Designing a minibinder against a DUF4911 domain-containing protein

The target is a DUF4911 domain-containing protein from Desulfonatronovibrionaceae.

Target sequence: MSFTPLFSRRVYVELERKDIALFKFLLESMDNLAYMSVVDKYRAVVQLVYAPGSEDDLDNFLAAAGREINLKVVYRGALKNEKNF

Starting binder sequence: SRAAIRELAALIRRVIRREGPRYREVFVRHGGDPREFDALADRLLDNPEEILAGGDREPLRQLGLIAALDLGEPDAEPLADAFVDQVLARVARN

Predicted complex (target, then binder):
Amino acid sequence: MSFTPLFSRRVYVELERKDIALFKFLLESMDNLAYMSVVDKYRAVVQLVYAPGSEDDLDNFLAAAGREINLKVVYRGALKNEKNF
Amino acid sequence: SRAAIRELAALIRRVIRREGPRYREVFVRHGGDPREFDALADRLLDNPEEILAGGDREPLRQLGLIAALDLGEPDAEPLADAFVDQVLARVARN
Repeated sequence: MSFTPLFSRRVYVELERKDIALFKFLLESMDNLAYMSVVDKYRAVVQLVYAPGSEDDLDNFLAAAGREINLKVVYRGALKNEKNF
Repeated sequence: SRAAIRELAALIRRVIRREGPRYREVFVRHGGDPREFDALADRLLDNPEEILAGGDREPLRQLGLIAALDLGEPDAEPLADAFVDQVLARVARN
């Protein structure tokens, strides 16, 4: 997946390390919901980058995944409109 | 259990259809034979239900390994093993 749009938003999710591959698999089964990267491998904190307007879908995904995987949202980045230079 | 197999099979098909080219690239980058990936992908698209119902760990382990390698994890083997265990545990639930 290529880089997300300029007005992307970020949520940071803490997992158990053993759950990273399953979480990635579950996320990738969704239609372009978010781009995942690992930002702290020792605590398994992952960054999910998503388009504005997808917040409800992302929240529903995280709630559903949270019933199977011990996960916690540790930060939600709400970015104001950014301007390209 | 049958419902879990159907759900997981659908997830596998969606991931392979959407991320197959990227997973192939990851597999080859880490020394894999692209023909082995193509055979794996064909099998996972054709009858993932049989793989899940039979508890066939090898194709599931390869899937988990590629996902972990795509994340840049240096110790991907234990993550792949955990992935298989979690998938098969879900198959076993009623």

Every structure described here, and every gain, loss or lack of change in binding, is computed rather than measured.

Round 1. With L71E and Q86Y, the binder is predicted to bind far worse than the starting design, which remains the reference. In helix 4, binder Leu71 lies against target Lys24, Met36 and Val38, while in helix 5, Gln86 hydrogen-bonds to target Asp19 and touches Leu22. The variant cannot be placed reliably, so its contacts are unknown. A charge in the largely nonpolar site around Leu71 is a plausible cause, but Q86Y may contribute.

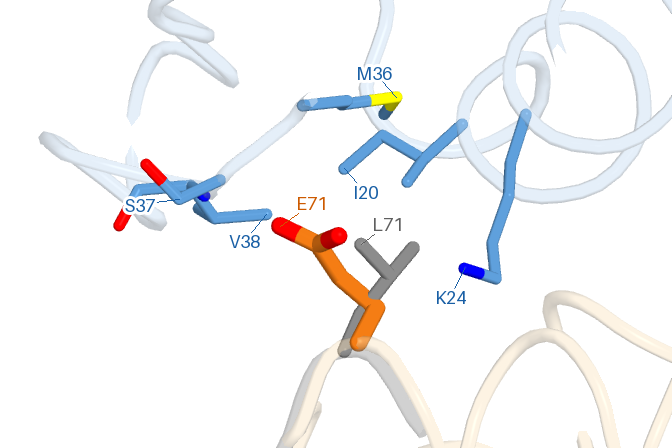
L71E overlaid on the reference pose, with the old side chain gray, the new one orange, and target Ile20, Lys24, Met36 and Val38 blue. Throughout, dashed lines are the polar contacts of just the one model drawn; the description keeps to bonds found in a majority of the models.

Round 2. I12W and R90K leave predicted binding about the same, and neither is kept. Tryptophan at binder position 12, in helix 1, meets target Phe25 as isoleucine does. In helix 5, lysine retains arginine's positive charge and its salt bridge to target Glu68, so both positions appear to keep their roles.

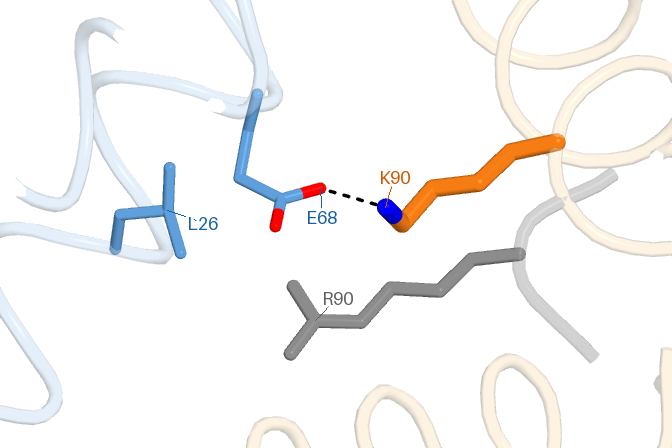
R90K with target Leu26 and Glu68.

Round 3. A68L is predicted to strengthen binding and gives a new reference. Binder Ala68, in helix 4, has no consistent contact with the target, whereas leucine reaches target Ile20 and Ala21. The longer side chain probably helps by covering nonpolar surface that alanine leaves open. Elsewhere, binder Arg18 gains a salt bridge to target Asp31.

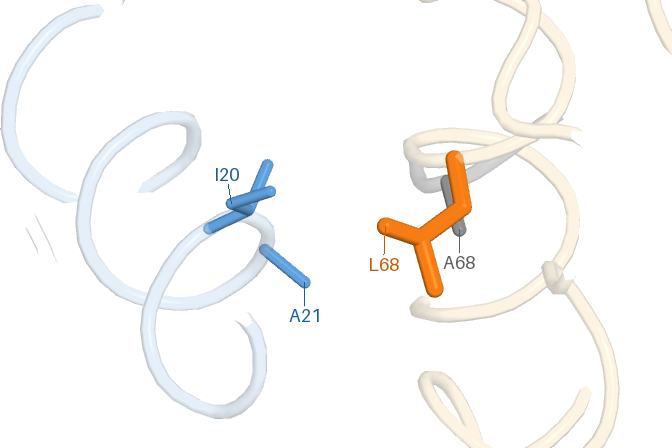
A68L beside target Ile20 and Ala21.

Round 4. The L79Y variant underperforms the reference in silico and is set aside. Binder Leu79, in helix 5, rests against target Arg17, and tyrosine extends that contact to Lys18. However, binder Asp75 loses its salt bridge to target Arg17, and binder Arg18 parts from target Met30. These losses may outweigh the added surface.

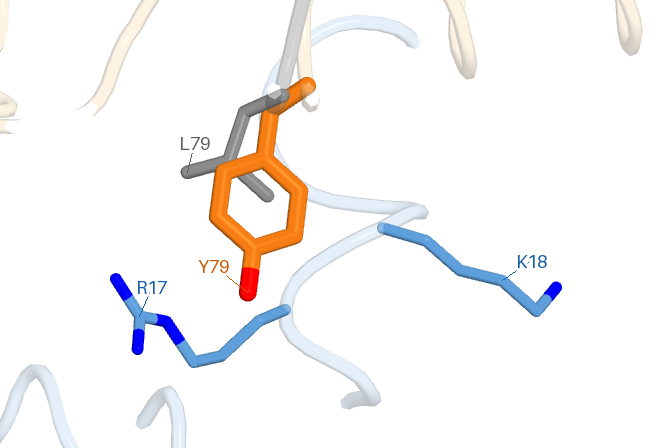
L79Y with target Arg17 and Lys18.

Round 5. L71F is predicted to weaken binding greatly, so leucine stays. The ring keeps leucine's contacts with target Met36 and Val38 and adds Ile20 and Val46, but leaves Lys24. Binder Tyr23 also stops resting against target Glu28. Both side chains are hydrophobic, which suggests that this site is selective about shape as well as chemistry.

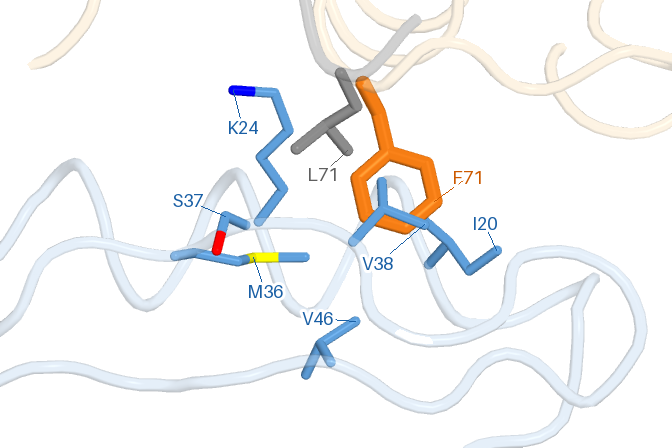
L71F among target Ile20, Lys24, Met36, Val38 and Val46.

Round 6. Carrying F83V and Q86H, the binder is predicted to bind much more weakly, and the reference stands. Binder Phe83, in helix 5, spans target Ala21, Leu22 and Phe25, but valine falls short of Phe25. Histidine preserves glutamine's hydrogen bond to target Asp19 and touches Leu22. Binder Val15 also loses target Glu28 and Ser29. Removing the Phe83 ring is the likelier cause, although the substitutions are not tested separately.

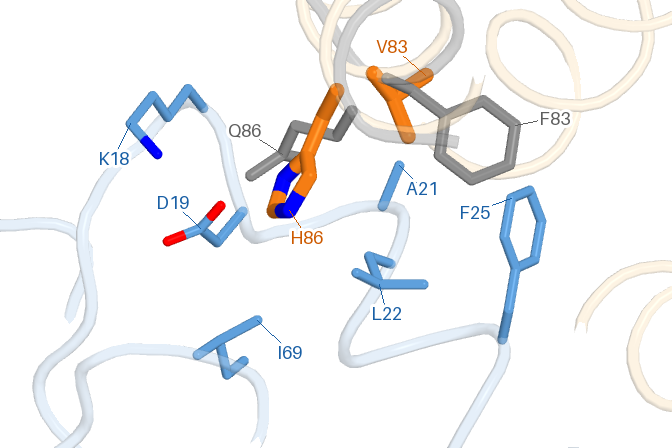
F83V and Q86H with target Asp19, Ala21, Leu22 and Phe25.

Round 7. Combining R22E with L71F underperforms by a wide margin in silico, and both are dropped. Binder Arg22, in helix 1, only grazes target Tyr35, and glutamate finds no stable partner. Phe71 now retains all of leucine's neighbors and adds target Ile20, Ser37 and Val46. Round 5 suggests that L71F is enough to explain the loss: touching more residues need not mean fitting better.

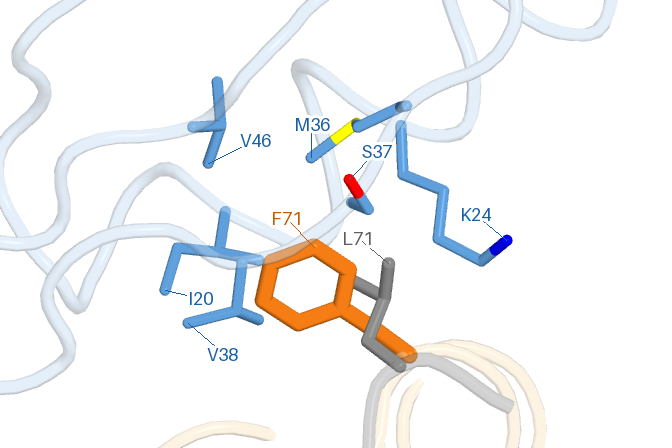
L71F with target Ile20, Lys24, Met36, Ser37, Val38 and Val46.

Round 8. E19K and R90I together yield a binder predicted to bind more tightly, which becomes the reference. Binder Glu19, in helix 1, holds a negative charge near target Glu28, and lysine keeps the contact without that repulsion. Ile90 gives up arginine's salt bridge to target Glu68 and only brushes it, while binder Arg18 and Asp75 lose their salt bridges too. Relief of repulsion could explain the gain, but neither substitution is isolated.

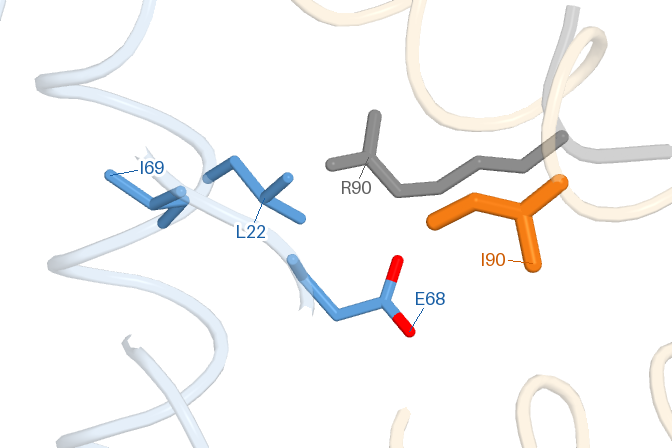
R90I near target Leu22, Glu68 and Ile69.

Round 9. D70E makes little difference to predicted binding and is not adopted. At this helix 4 position, either acid forms a salt bridge with target Lys24 while sitting near the like charge of Glu28. Binder Lys19 gains a salt bridge to target Glu28 but also approaches target Lys24, so attraction and repulsion may cancel.

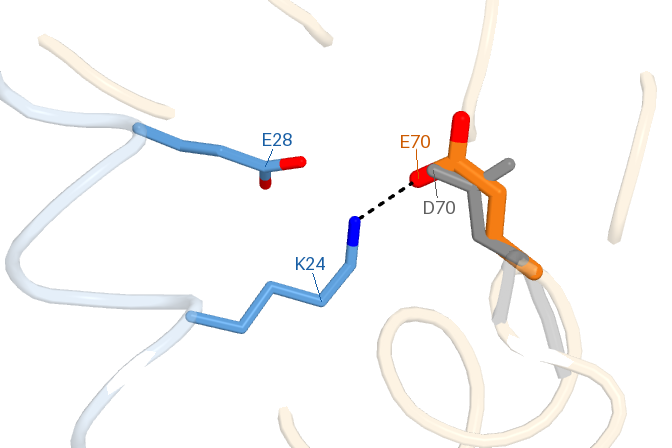
D70E with target Lys24 and Glu28.

Round 10. The pair V15K and K19R is predicted to weaken binding sharply and is discarded. Binder Val15, in helix 1, sits against target Phe25, Glu28 and Ser29. Both new side chains form salt bridges with Glu28, but Lys15 misses Ser29, and binder Arg18 loses its hydrogen bond to the Ser29 backbone. The added charge pairs apparently cannot make up for disturbing this close fit.

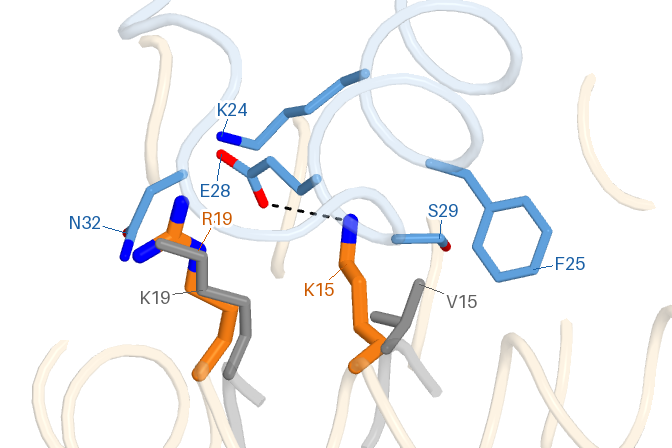
V15K and K19R with target Lys24, Phe25, Glu28 and Ser29.

Round 11. With L79W, the design is predicted to bind worse, so the reference keeps Leu79. Like tyrosine, tryptophan touches target Lys18 in addition to Arg17. Nothing is lost elsewhere this time, and the contacts do not explain the decline.

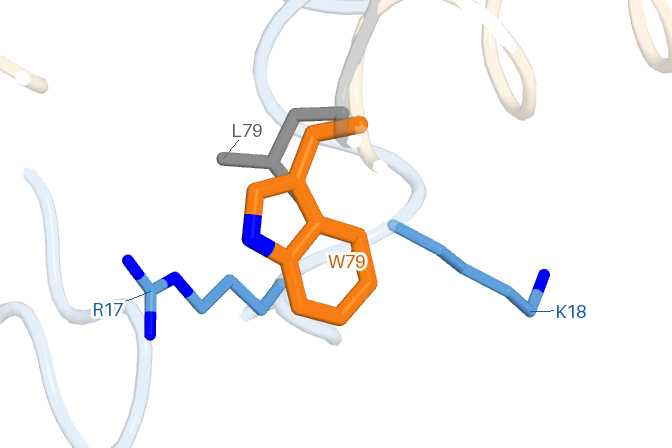
L79W beside target Arg17 and Lys18.

Round 12. A variant bearing I12W and R14W underperforms in silico and is not kept. In helix 1, Trp12 still meets target Phe25, while Trp14 retains the hydrogen bond to the backbone of target Ser29 and adds contact with Asp31. Binder Arg18 trades its own Ser29 hydrogen bond for a salt bridge to Asp31, and binder Lys19 leaves target Glu28. Since I12W was tolerated in round 2, suspicion falls tentatively on R14W.

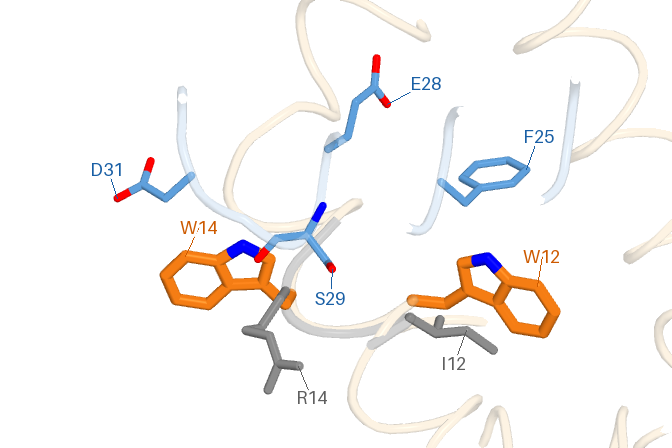
R14W and I12W with target Phe25, Glu28, Ser29 and Asp31.

Round 13. V15A with P74V is predicted to bind far more weakly, leaving the reference unchanged. Ala15 still reaches target Phe25 but not Glu28 or Ser29, and binder Leu11 also loses Ser29. In the loop after helix 4, Pro74 has no consistent contact, and valine merely skims target Lys41. Thinner packing in helix 1, a loop freed from proline's restraint, or both could be responsible.

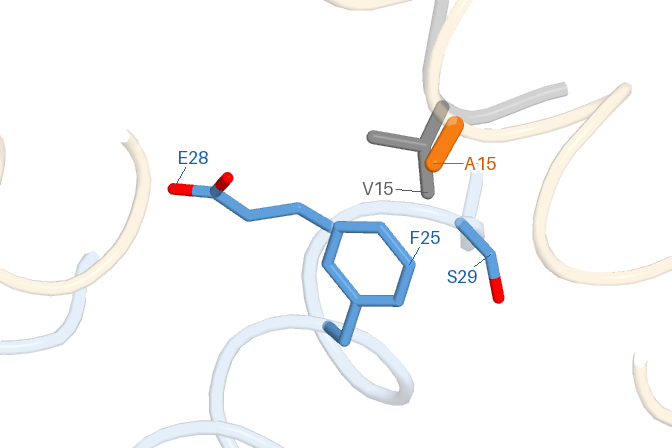
V15A with target Phe25, Glu28 and Ser29.

Round 14. Together, V15L and L68K greatly underperform the reference in silico and are rejected. Leu15 keeps target Phe25 and Glu28 but, like lysine and alanine before it, loses Ser29. Lys68 touches target Ala21 as leucine does, while bringing a charge to a nonpolar spot. Either could hurt, though the recurring loss of Ser29 suggests that valine's compact, branched shape matters.

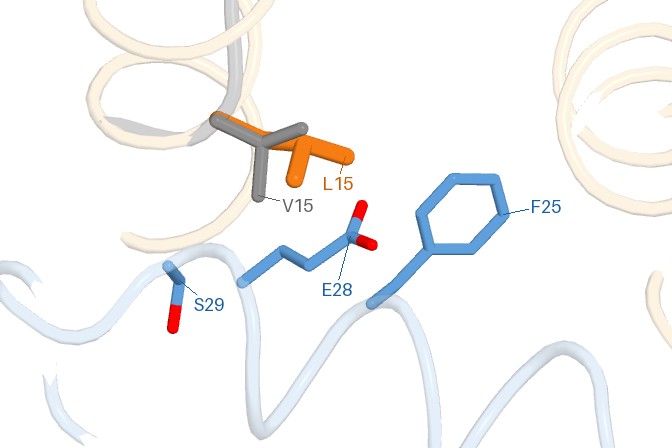
V15L beside target Phe25, Glu28 and Ser29.

Round 15. L68D plus E73M performs on a par with the reference in silico, and the pair is not carried forward. Asp68 only grazes target Ile20 and Ala21, whereas leucine rests against Ala21. In the loop, binder Glu73 gives up its salt bridge to target Arg17, and methionine lies against Arg17, Ile20, Val38 and Lys41. Binder Asp75 takes over the salt bridge. A loss at one position may be masking a gain at the other.

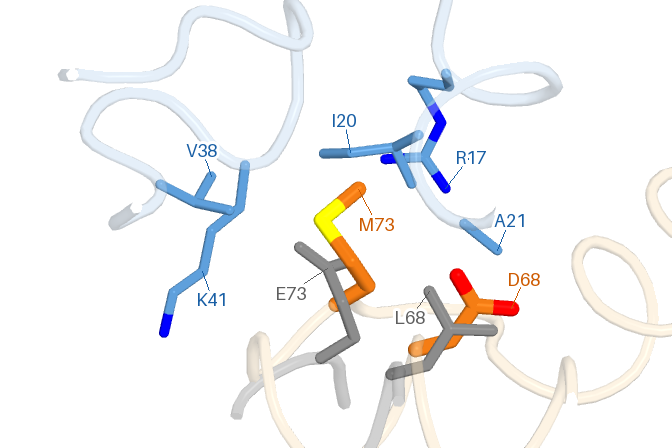
E73M and L68D with target Arg17, Ile20, Ala21, Val38 and Lys41.

Round 16. L11M and E73M are predicted to strengthen binding, and both enter the reference. In helix 1, Met11 keeps leucine's contacts with target Phe25 and Ser29 and adds Leu26. Met73 again replaces a salt bridge with packing against target Ile20, Val38 and Lys41, while binder Asp75 pairs with target Arg17. Broader nonpolar contact, with binder Leu68 retained, probably explains the gain, though each methionine's share is unknown.

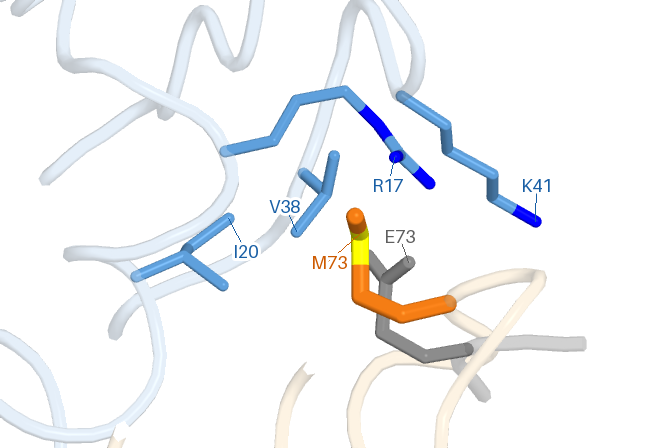
E73M among target Arg17, Ile20, Val38 and Lys41.

Round 17. After L8F and L63A, predicted binding is essentially unchanged, and the reference stays. Binder position 8, in helix 1, shifts from a glancing contact with target Phe25 to one with Leu22. In helix 4, Ala63 still touches Phe25 as leucine does. Binder Tyr23 and Ala67 gain contact with that ring as Ile12 loses it, so the neighbors may compensate for the smaller side chain.

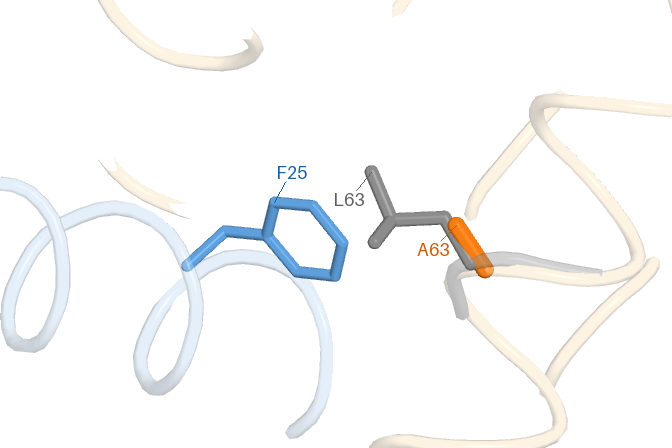
L63A with target Phe25.

Round 18. L79M is neutral in silico and is not retained. Methionine keeps leucine's contact with target Arg17 and reaches Ile20, which binder Leu68 now touches too. The salt bridge from binder Asp75 to Arg17 disappears, possibly offsetting the extra packing.

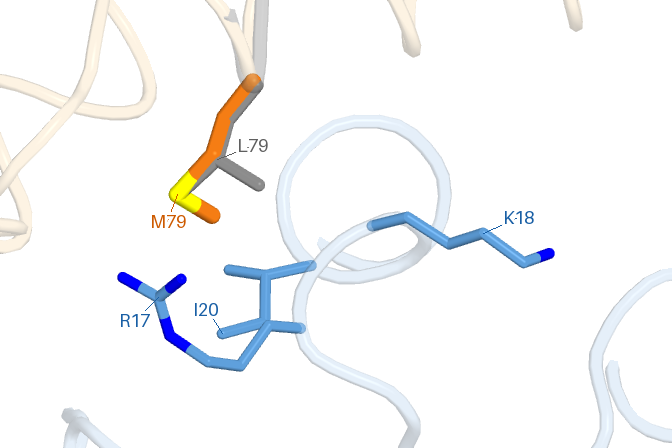
L79M near target Arg17, Lys18 and Ile20.

Round 19. With M11Q and L79Y, the binder is predicted to bind about as well as the reference, which is retained. Gln11 keeps target Phe25 and Ser29 but loses Leu26. Tyr79 again adds target Lys18 to Arg17, and binder Leu68 gains target Ile20. Unlike in round 4, binder Asp75 keeps its salt bridge, a hint that tyrosine's effect depends on the surrounding sequence.

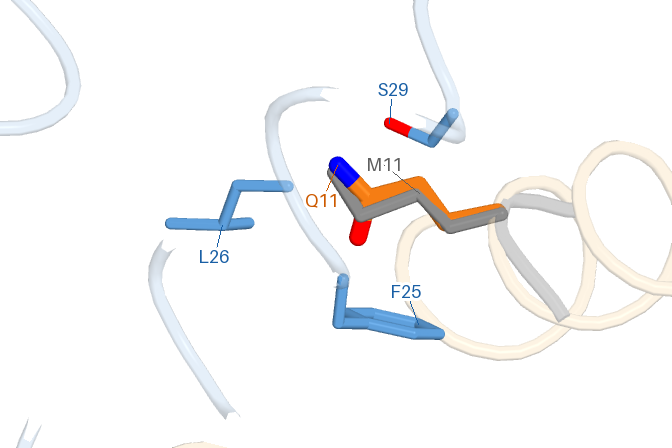
M11Q with target Phe25, Leu26 and Ser29.

The best design is the reference from round 16. It carries L11M, E19K, A68L, E73M and R90I, has a confidently modelled interface, and is predicted to bind far better than the starting design.

Final binder sequence: SRAAIRELAAMIRRVIRRKGPRYREVFVRHGGDPREFDALADRLLDNPEEILAGGDREPLRQLGLIALLDLGMPDAEPLADAFVDQVLAIVARN

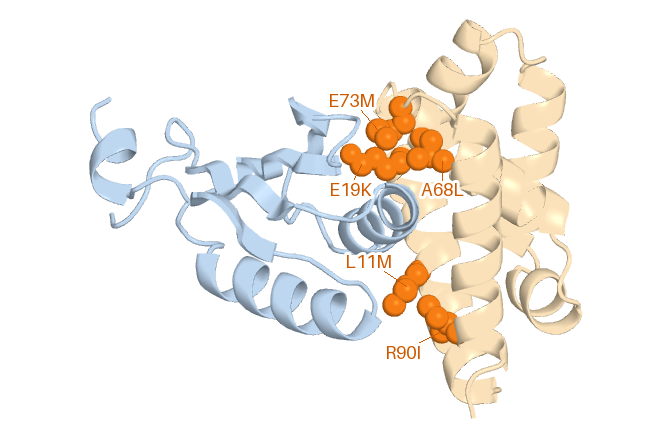
The final complex, with the target pale blue, the binder pale orange and the substituted side chains as orange spheres.

The predictions favor a binder that closely covers the nonpolar surface around target Phe25. Binder Met11, Ile12, Val15, Leu63 and Phe83 surround that ring. Valine at 15 and the aromatic ring at 83 look the most worth preserving, since every replacement comes with a large predicted loss, though always alongside another substitution. Positions 11, 12 and 63 appear more tolerant. Over target Ile20, Ala21, Met36 and Val38, the preference is for nonaromatic hydrophobic side chains: binder Leu68, Leu71 and Met73.

Around this core, the favored design pairs binder Asp70 with target Lys24 and binder Asp75 with target Arg17, and places lysine instead of an acid at position 19, near target Glu28. Binder Arg14 and Arg18 hydrogen-bond to the target backbone around Ser29, while binder Tyr23 and Gln86 do so with target Glu28 and Asp19, respectively. A salt bridge from position 90 appears dispensable.

The predictions argue against phenylalanine at binder position 71 and, less directly, against charges at 15, 68 and 71 or tryptophan at 14. Large aromatic side chains at 79 are neutral at best. Extra contacts and salt bridges bring no dependable predicted gain on this target, especially when they displace existing packing or backbone hydrogen bonds.